Biochemist: Our target is the flagellar protein FliS from Clostridiaceae: MESGNNIKNAEYIDKIDIVQKYIEKAWKSFILCEFDSGMKYFGNIMAGLDEIITCIANINNKLKLNININYMLEILQKLEKSITIKDYVYSADLLKYEIDPILRKWKELLA

The starting design is a 72-residue minibinder: SDEPLTPEQREILERFAGLGALLSDRQRERFREAQEERRRYVRENPDEVAASYAALGDDEAAREIYDFVARN

The two are predicted to dock like this:
């Protein structure tokens, strides 16, 4: 296997995989009405997305991939608001149906 | 530029990443209230709740709702 770029991409893909795992756990907790548990997983999601988005933005700039970072950030603003108003079902839906698909597309770009 | 995110983008991301530190123990009582209200709603309206997930194309989620009602 090629070294260098494949190792970096594998590291980024692994980071995305970890966040997707926490998204599934948070989503399941929220839809099964375990909001306290869901918020614990949400903490891991926040930290992971901060790191991933920073990495993706850097790659996007260097390789000119034309990734729409603002689209993800707009969803994060909706998510911040939904948590603030305690709409945890909507929060779970944003994670599962809007954020997770974007992460899947980003993994495909890194493959 | 050297910075991958604009100052505006960084601010959005930093606010989001900081939410966990701001969600205090005081909100735990509110979690319990929302939890019980949602549990009651799901128990009383399982078809409606499951249908909303089925409409999103997520049959597994719809199944999880019925499993939840059967357990509770």
């Amino acid at each position: 296997m090629e070294s260098g770029n494949n190792i970096k991409n594998a590291e980024y893909i692994d980071k995305i995989d970890i966040v997707q795992k926490y998204i599934e756990k948070a989503w399941k907790s929220f839809i099964l009405c375990e909001f306290d548990s869901g918020m614990k997983y949400f903490g891991n999601i926040m930290a992971g997305l901060d790191e991933i988005i920073t990495c993706i933005a850097n790659i996007n700039n260097k390789l000119k991939l034309n990734i729409n970072i603002n689209y993800m950030l707009e969803i994060l603003q909706k998510l911040e608001k939904s948590i603030t108003i305690k709409d945890y079902v909507y929060s779970a839906d944003l994670l599962k149906y809007e954020i997770d698909p974007i992460l899947r597309k980003w993994k495909e770009l890194l493959a | 530029s050297d910075e991958p995110l604009t100052p505006e983008q960084r601010e959005i991301l930093e606010r989001f990443a900081g939410l966990g530190a701001l969600l205090s123990d005081r909100q735990r009582e509110r979690f319990r209230e929302a939890q019980e209200e949602r549990r009651r709603y799901v128990r009383e309206n399982p078809d409606e709740v499951a249908a909303s997930y089925a409409a999103l194309g997520d049959d597994e989620a719809a199944r999880e709702i019925y499993d939840f009602v059967a357990r509770n």

Where does it sit?

Structural biologist: The binder's first helix covers a hydrophobic patch around FliS Phe42, Met46 and Leu76, flanked by Asp50 and Glu80. Its second lies against target Cys33, Phe35, Met39 and Tyr88, while the third and fourth reach target Ile31, Leu32 and Tyr97. All the structures and binding effects here come from computation, not measurement.

Biochemist: What does changing the binder's alanine 17 to serine do?

Structural biologist: It is predicted to be harmless. Ala17, in the first helix, rests against target Asp50. Serine keeps that contact and adds a hydrogen bond, which may only repay the cost of taking its hydroxyl out of water. The starting sequence remains our working design.

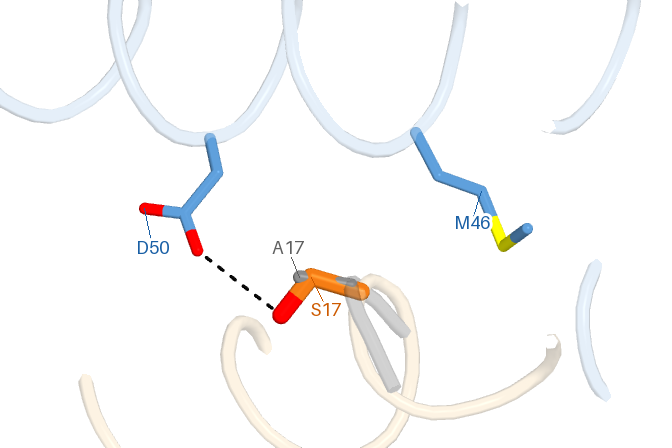
Alanine 17 to serine, with the old side chain gray, the new one orange, and target Met46 and Asp50 blue. The close-ups each come from a single predicted structure, whose polar contacts are dashed; the description keeps to bonds found in a majority of the models.

Biochemist: And aspartate 58 to tryptophan?

Structural biologist: Predicted binding is weaker, so aspartate stays. This loop residue touches and hydrogen-bonds to target Tyr97. A bulky indole may fit poorly there, though the variant cannot be placed reliably enough to tell.

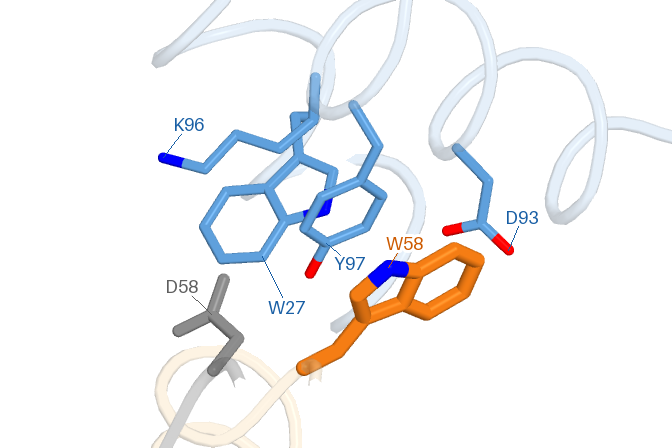
Aspartate 58 to tryptophan, overlaid on the earlier pose near target Trp27, Asp93, Lys96 and Tyr97.

Biochemist: What about leucine 13 to glutamate?

Structural biologist: That is predicted to be harmful. Leu13, in the first helix, lies against target Asp50 and Ile53, whereas glutamate finds no lasting partner, perhaps repelled by Asp50. The binder shifts, gaining contacts elsewhere along that helix, while its Pro4 leaves target Ala57, Asn58 and Asn61. We keep leucine.

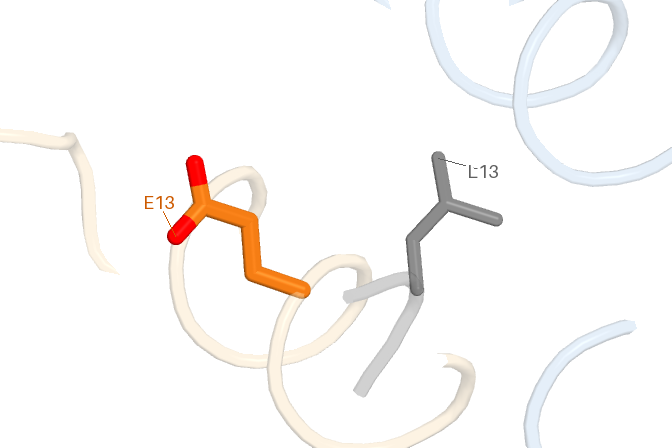
Leucine 13 to glutamate, with the old binder superimposed on the new pose.

Biochemist: Suppose we combine glycine 20 to tryptophan, phenylalanine 31 to asparagine, arginine 39 to phenylalanine and tyrosine 53 to lysine.

Structural biologist: Predicted binding is much weaker, with no dependable pose, and all are dropped. Binder Phe31 normally meets target Met39 and Tyr88, and binder Tyr53 meets target Ile31 and Tyr97. Losing those rings could hurt, as could crowding near target Met46 at position 20, but the effects cannot be separated.

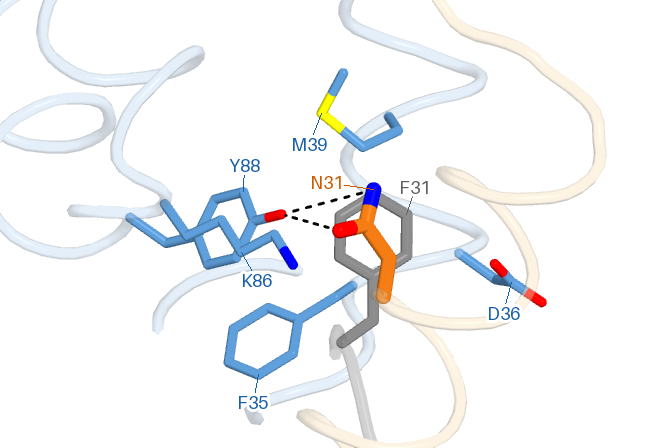
Phenylalanine 31 to asparagine, near target Phe35, Met39 and Tyr88.

Biochemist: How about phenylalanine 31 to tyrosine, aspartate 58 to leucine, glutamate 64 to glutamine and arginine 71 to leucine?

Structural biologist: The set is predicted to be very harmful and is discarded. Its placement is uncertain, but leucine cannot reproduce Asp58's hydrogen bond to target Tyr97, nor glutamine Glu64's salt bridge to target Lys28. No single replacement can be blamed.

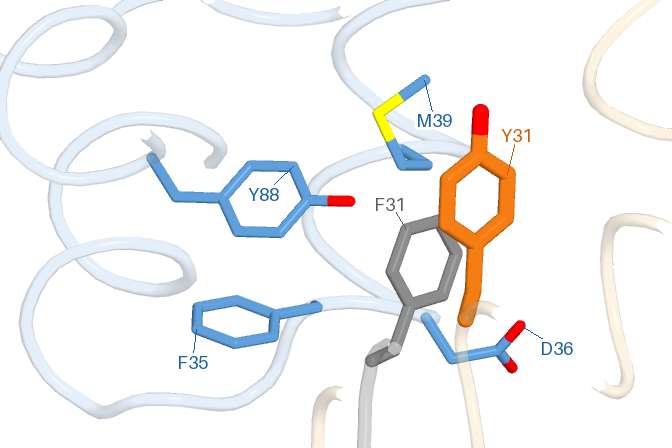
Phenylalanine 31 to tyrosine, near target Phe35, Asp36, Met39 and Tyr88.

Biochemist: What happens with arginine 39 to lysine?

Structural biologist: Predicted binding is stronger, and Lys39 enters the working design. This second-helix position still touches target Cys33 but loses its salt bridge to Glu34. Elsewhere, binder Tyr53 gains a hydrogen bond to target Asp93 and binder Glu64 settles against target Lys28, though binder Phe16 loses target Phe42. The benefit may therefore be indirect.

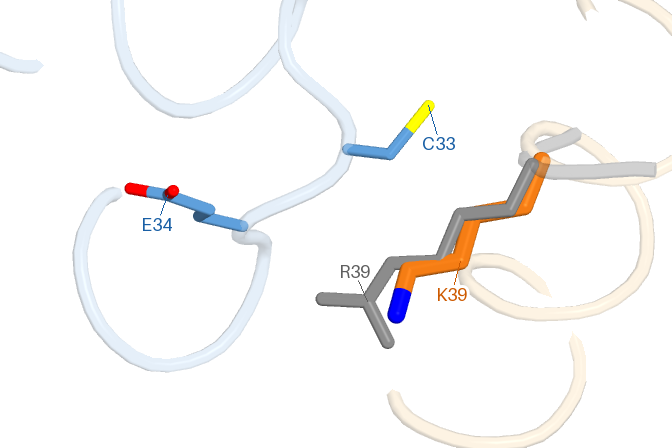
Arginine 39 to lysine, beside target Cys33 and Glu34.

Biochemist: And leucine 22 to alanine, alanine 34 to phenylalanine, glutamine 35 to arginine and lysine 39 to arginine?

Structural biologist: Together they greatly weaken predicted binding, so none is kept. Binder Arg35 forms a salt bridge with target Glu34 but loses glutamine's hydrogen bond to the backbone of target Phe35. Binder Phe34 reaches only alanine's partners, target Phe35 and Tyr88. The lost bond and the reversal at 39 may both contribute.

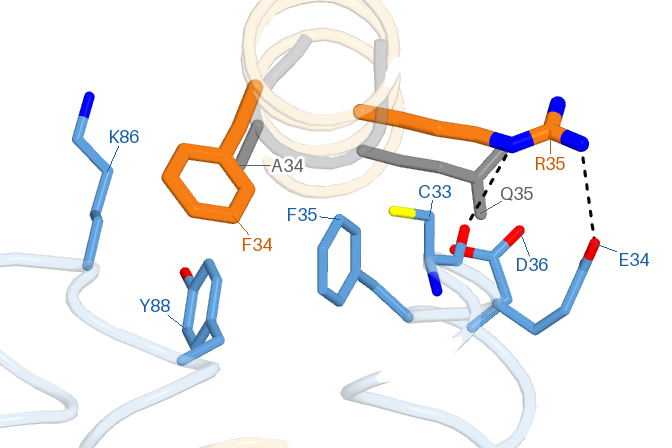
Glutamine 35 to arginine and alanine 34 to phenylalanine, near target Glu34, Phe35 and Tyr88.

Biochemist: What does phenylalanine 68 to arginine do?

Structural biologist: It is predicted to be very harmful, and we leave it out. Phe68, in the fourth helix, covers target Leu32 and Cys33, while the arginine variant has no reliable pose. A charged group probably suits that nonpolar patch poorly.

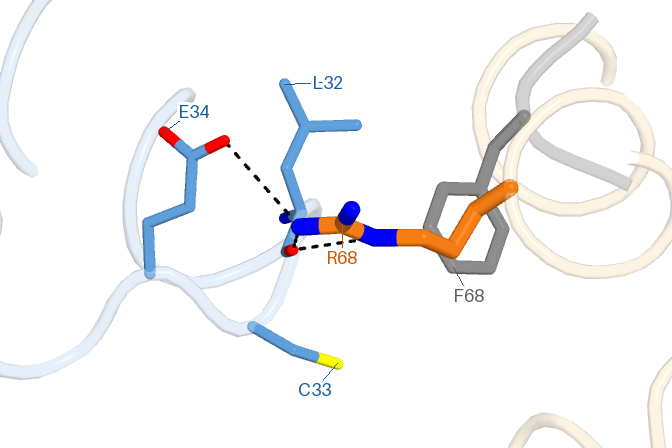
Phenylalanine 68 to arginine, beside target Leu32, Cys33 and Glu34.

Biochemist: And arginine 30 to glutamine?

Structural biologist: Predicted binding is about the same. Glutamine keeps this second-helix contact with target Lys86 and removes a pairing of positive charges, but binder Leu23 loses touch with target Ile83. The effects may cancel, and Arg30 stays.

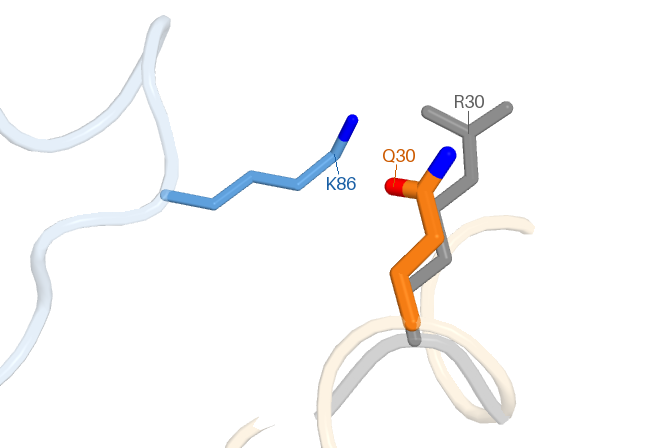
Arginine 30 to glutamine, beside target Lys86.

Biochemist: What of aspartate 25 to leucine, phenylalanine 31 to valine, glutamine 35 to methionine and leucine 56 to tryptophan?

Structural biologist: This variant's predicted binding is weaker, so it is set aside. Valine no longer reaches target Met39, methionine lacks the hydrogen bond to target Phe35's backbone, and binder Tyr53 parts from target Asp93. Any of these could matter. Tryptophan retains leucine's contact with target Tyr97, and position 25 has no steady partner either way.

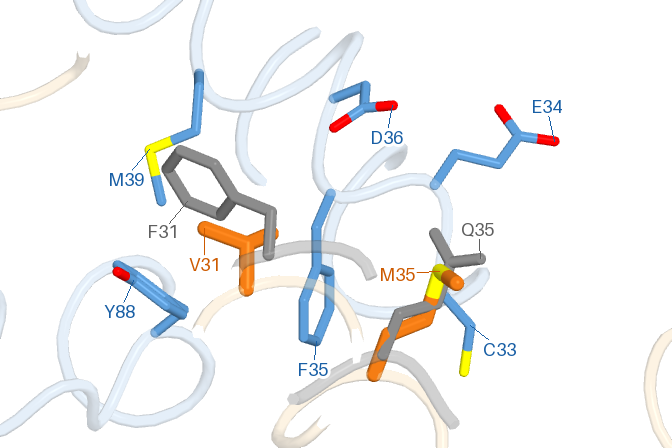
Glutamine 35 to methionine and phenylalanine 31 to valine, near target Cys33, Phe35, Met39 and Tyr88.

Biochemist: How does phenylalanine 68 to tryptophan fare?

Structural biologist: It is predicted to be helpful and joins the working design. Tryptophan still covers target Leu32 and Cys33 and adds a hydrogen bond to Leu32's backbone. Its indole offers both an aromatic face and an NH donor, which plausibly explains the gain.

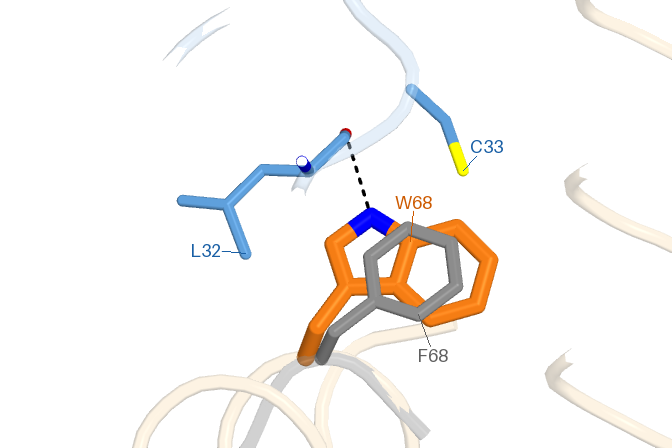
Phenylalanine 68 to tryptophan, beside target Leu32 and Cys33.

Biochemist: And proline 4 to aspartate?

Structural biologist: The replacement is predicted to be harmless. This loop proline touches target Ala57 and Asn58, with a backbone hydrogen bond to Asn61. Aspartate preserves those and adds hydrogen bonds to both asparagines, but competing water may make them worth little. Proline stays.

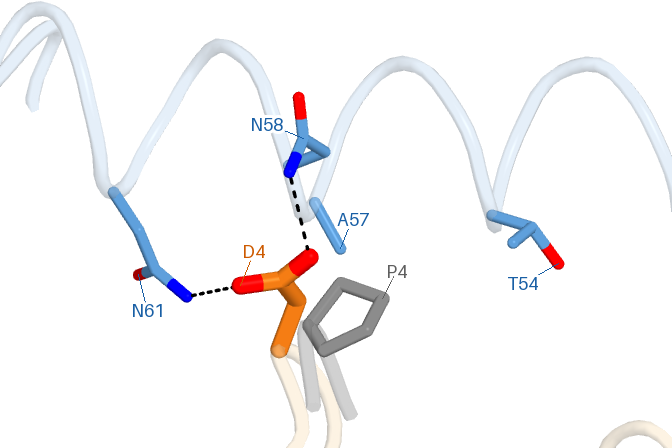
Proline 4 to aspartate, near target Ala57, Asn58 and Asn61.

Biochemist: What about phenylalanine 16 to tyrosine?

Structural biologist: Predicted binding is essentially unchanged. Either ring extends from the first helix to target Met46, Leu49, Leu76 and Leu79. The hydroxyl seems tolerated but finds no hydrogen-bond partner on FliS, and we keep phenylalanine.

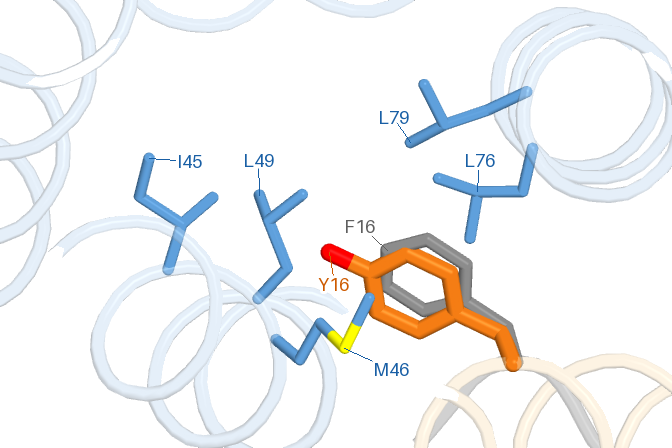
Phenylalanine 16 to tyrosine, among target Met46, Leu49, Leu76 and Leu79.

Biochemist: Now take aspartate 2 to glutamate, proline 7 to alanine, glutamine 35 to glutamate and tryptophan 68 to phenylalanine.

Structural biologist: That combination is predicted to be harmful and is not adopted. Positions 2 and 7 make no persistent contact, and glutamate preserves glutamine's interactions. Position 68 loses its hydrogen bond to target Leu32, and binder Tyr53 leaves target Ile31. Given the earlier single replacement, removing tryptophan is the likeliest cause.

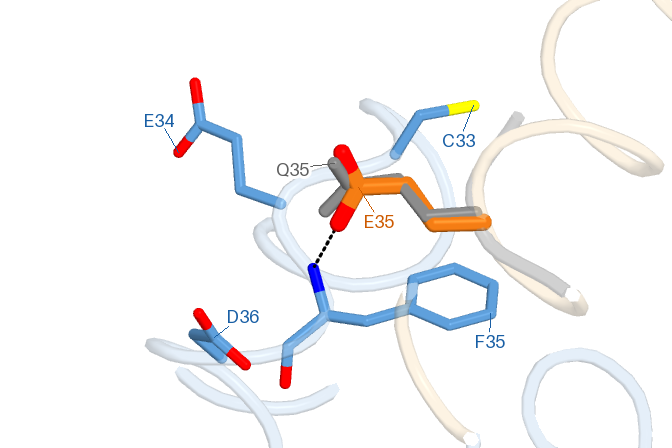
Glutamine 35 to glutamate, beside target Cys33, Glu34, Phe35 and Asp36.

Biochemist: And arginine 28 to glutamate?

Structural biologist: It is predicted to be harmless. In the working design this second-helix arginine only grazes target Asp36, so there may be little to lose. Glutamate puts a like charge nearby without an evident penalty. Arg28 remains.

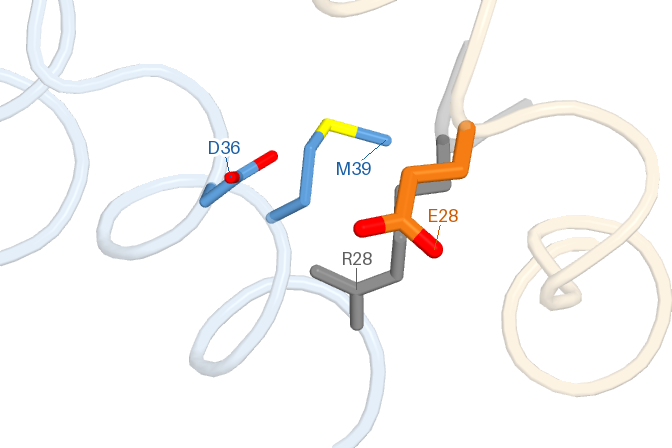
Arginine 28 to glutamate, near target Asp36 and Met39.

Biochemist: What comes of leucine 23 to phenylalanine?

Structural biologist: Predicted binding is stronger, so Phe23 is carried forward. Leucine, in the first helix, touches target Met39, Phe42 and Ile83. The larger ring keeps these and also reaches target Met46, probably filling the hydrophobic patch more fully.

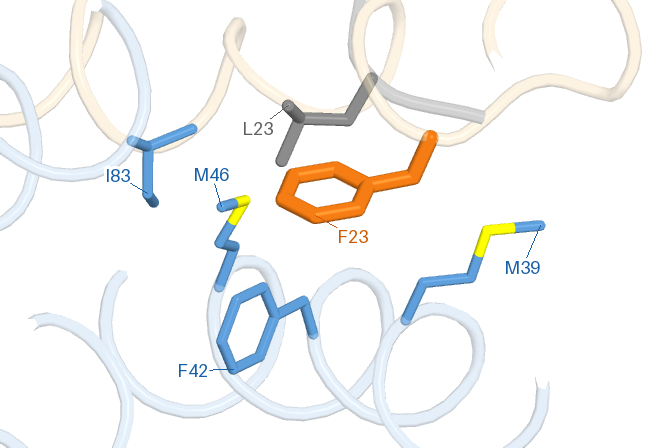
Leucine 23 to phenylalanine, among target Met39, Phe42, Met46 and Ile83.

Biochemist: And glutamate 3 to aspartate, phenylalanine 31 to isoleucine, tyrosine 41 to asparagine and serine 52 to glycine?

Structural biologist: The group is predicted to be helpful, and all enter the working design. Only Ile31 contacts FliS steadily, keeping target Phe35, Met39 and Tyr88 while giving up Phe30. Binder Phe16 and Leu19 now touch target Phe42, and binder Pro4 reaches target Thr54. The binder may seat more snugly, but no replacement earns the credit alone.

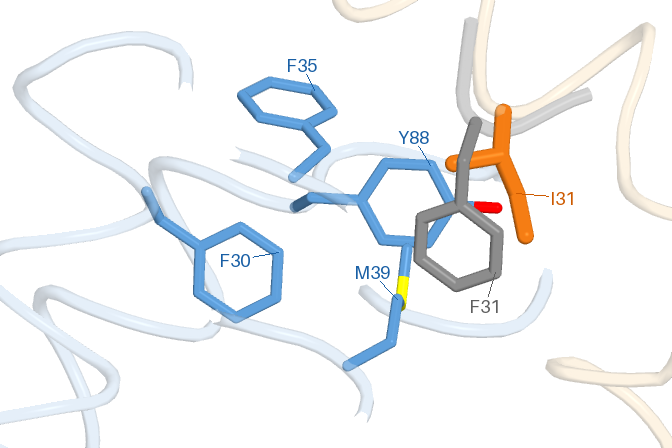
Phenylalanine 31 to isoleucine, among target Phe30, Phe35, Met39 and Tyr88.

Biochemist: How about leucine 13 to proline?

Structural biologist: Predicted binding weakens, so leucine stays. Proline keeps target Asp50 but trades Ile53 for Leu73, and binder Ala17 loses its contact with Asp50. Proline is shorter and lacks a backbone NH, so it may also distort the helix.

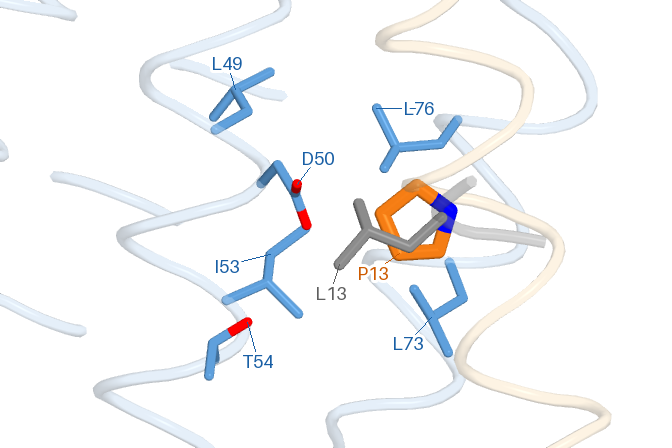
Leucine 13 to proline, near target Asp50, Ile53 and Leu73.

Biochemist: And glutamine 35 to proline?

Structural biologist: That is predicted to be very harmful, and glutamine is retained. It nestles against target Cys33 and Phe35 and hydrogen-bonds to the latter's backbone. Proline cannot donate that bond and may kink the second helix, though no trustworthy pose is available to show this.

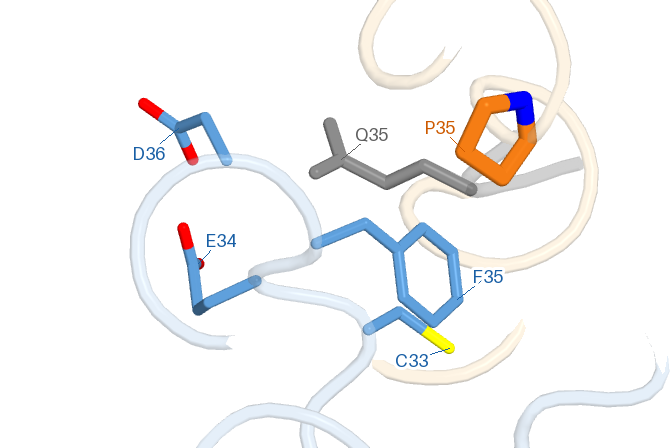
Glutamine 35 to proline, beside target Cys33, Glu34, Phe35 and Asp36.

Biochemist: Which design comes out best overall?

Structural biologist: The one carrying Asp3, Phe23, Ile31, Lys39, Asn41, Gly52 and Trp68. Its predicted binding is far stronger than the starting design's, and its interface is confidently modelled. Here is its sequence: SDDPLTPEQREILERFAGLGALFSDRQRERIREAQEERKRNVRENPDEVAAGYAALGDDEAAREIYDWVARN

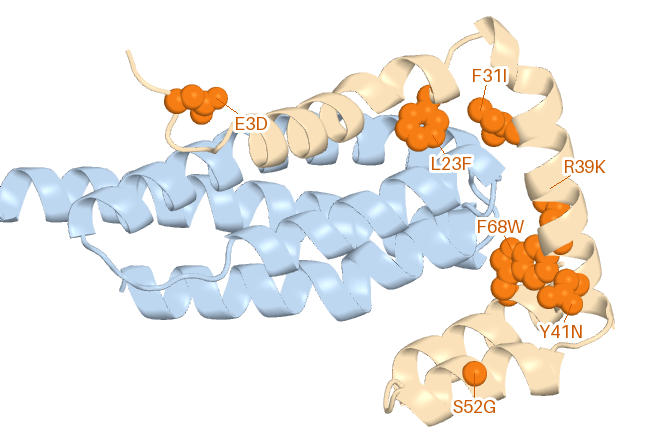
The final complex, with FliS pale blue, the binder pale orange, and side chains that differ from the start as orange spheres.

Biochemist: So what does FliS want from a binder?

Structural biologist: The predictions favor a hydrophobic first-helix face of Leu13, Phe16, Leu19 and Phe23, with a ring preferred over leucine at 23. Nonpolar Ile31 appears to suit target Phe35, Met39 and Tyr88, although it is never varied alone. At binder position 68 they favor tryptophan, which combines packing with a hydrogen bond to the target backbone, and at 39 lysine over arginine. They also support keeping binder Gln35 against target Phe35's backbone, and binder Tyr53 and Asp58 around target Tyr97.

Extra hydrogen bonds at binder positions 4 and 17 bring no predicted gain. The changes to avoid, on these predictions, are glutamate at 13, arginine at 68, tryptophan at 58, and proline at helical positions 13 and 35.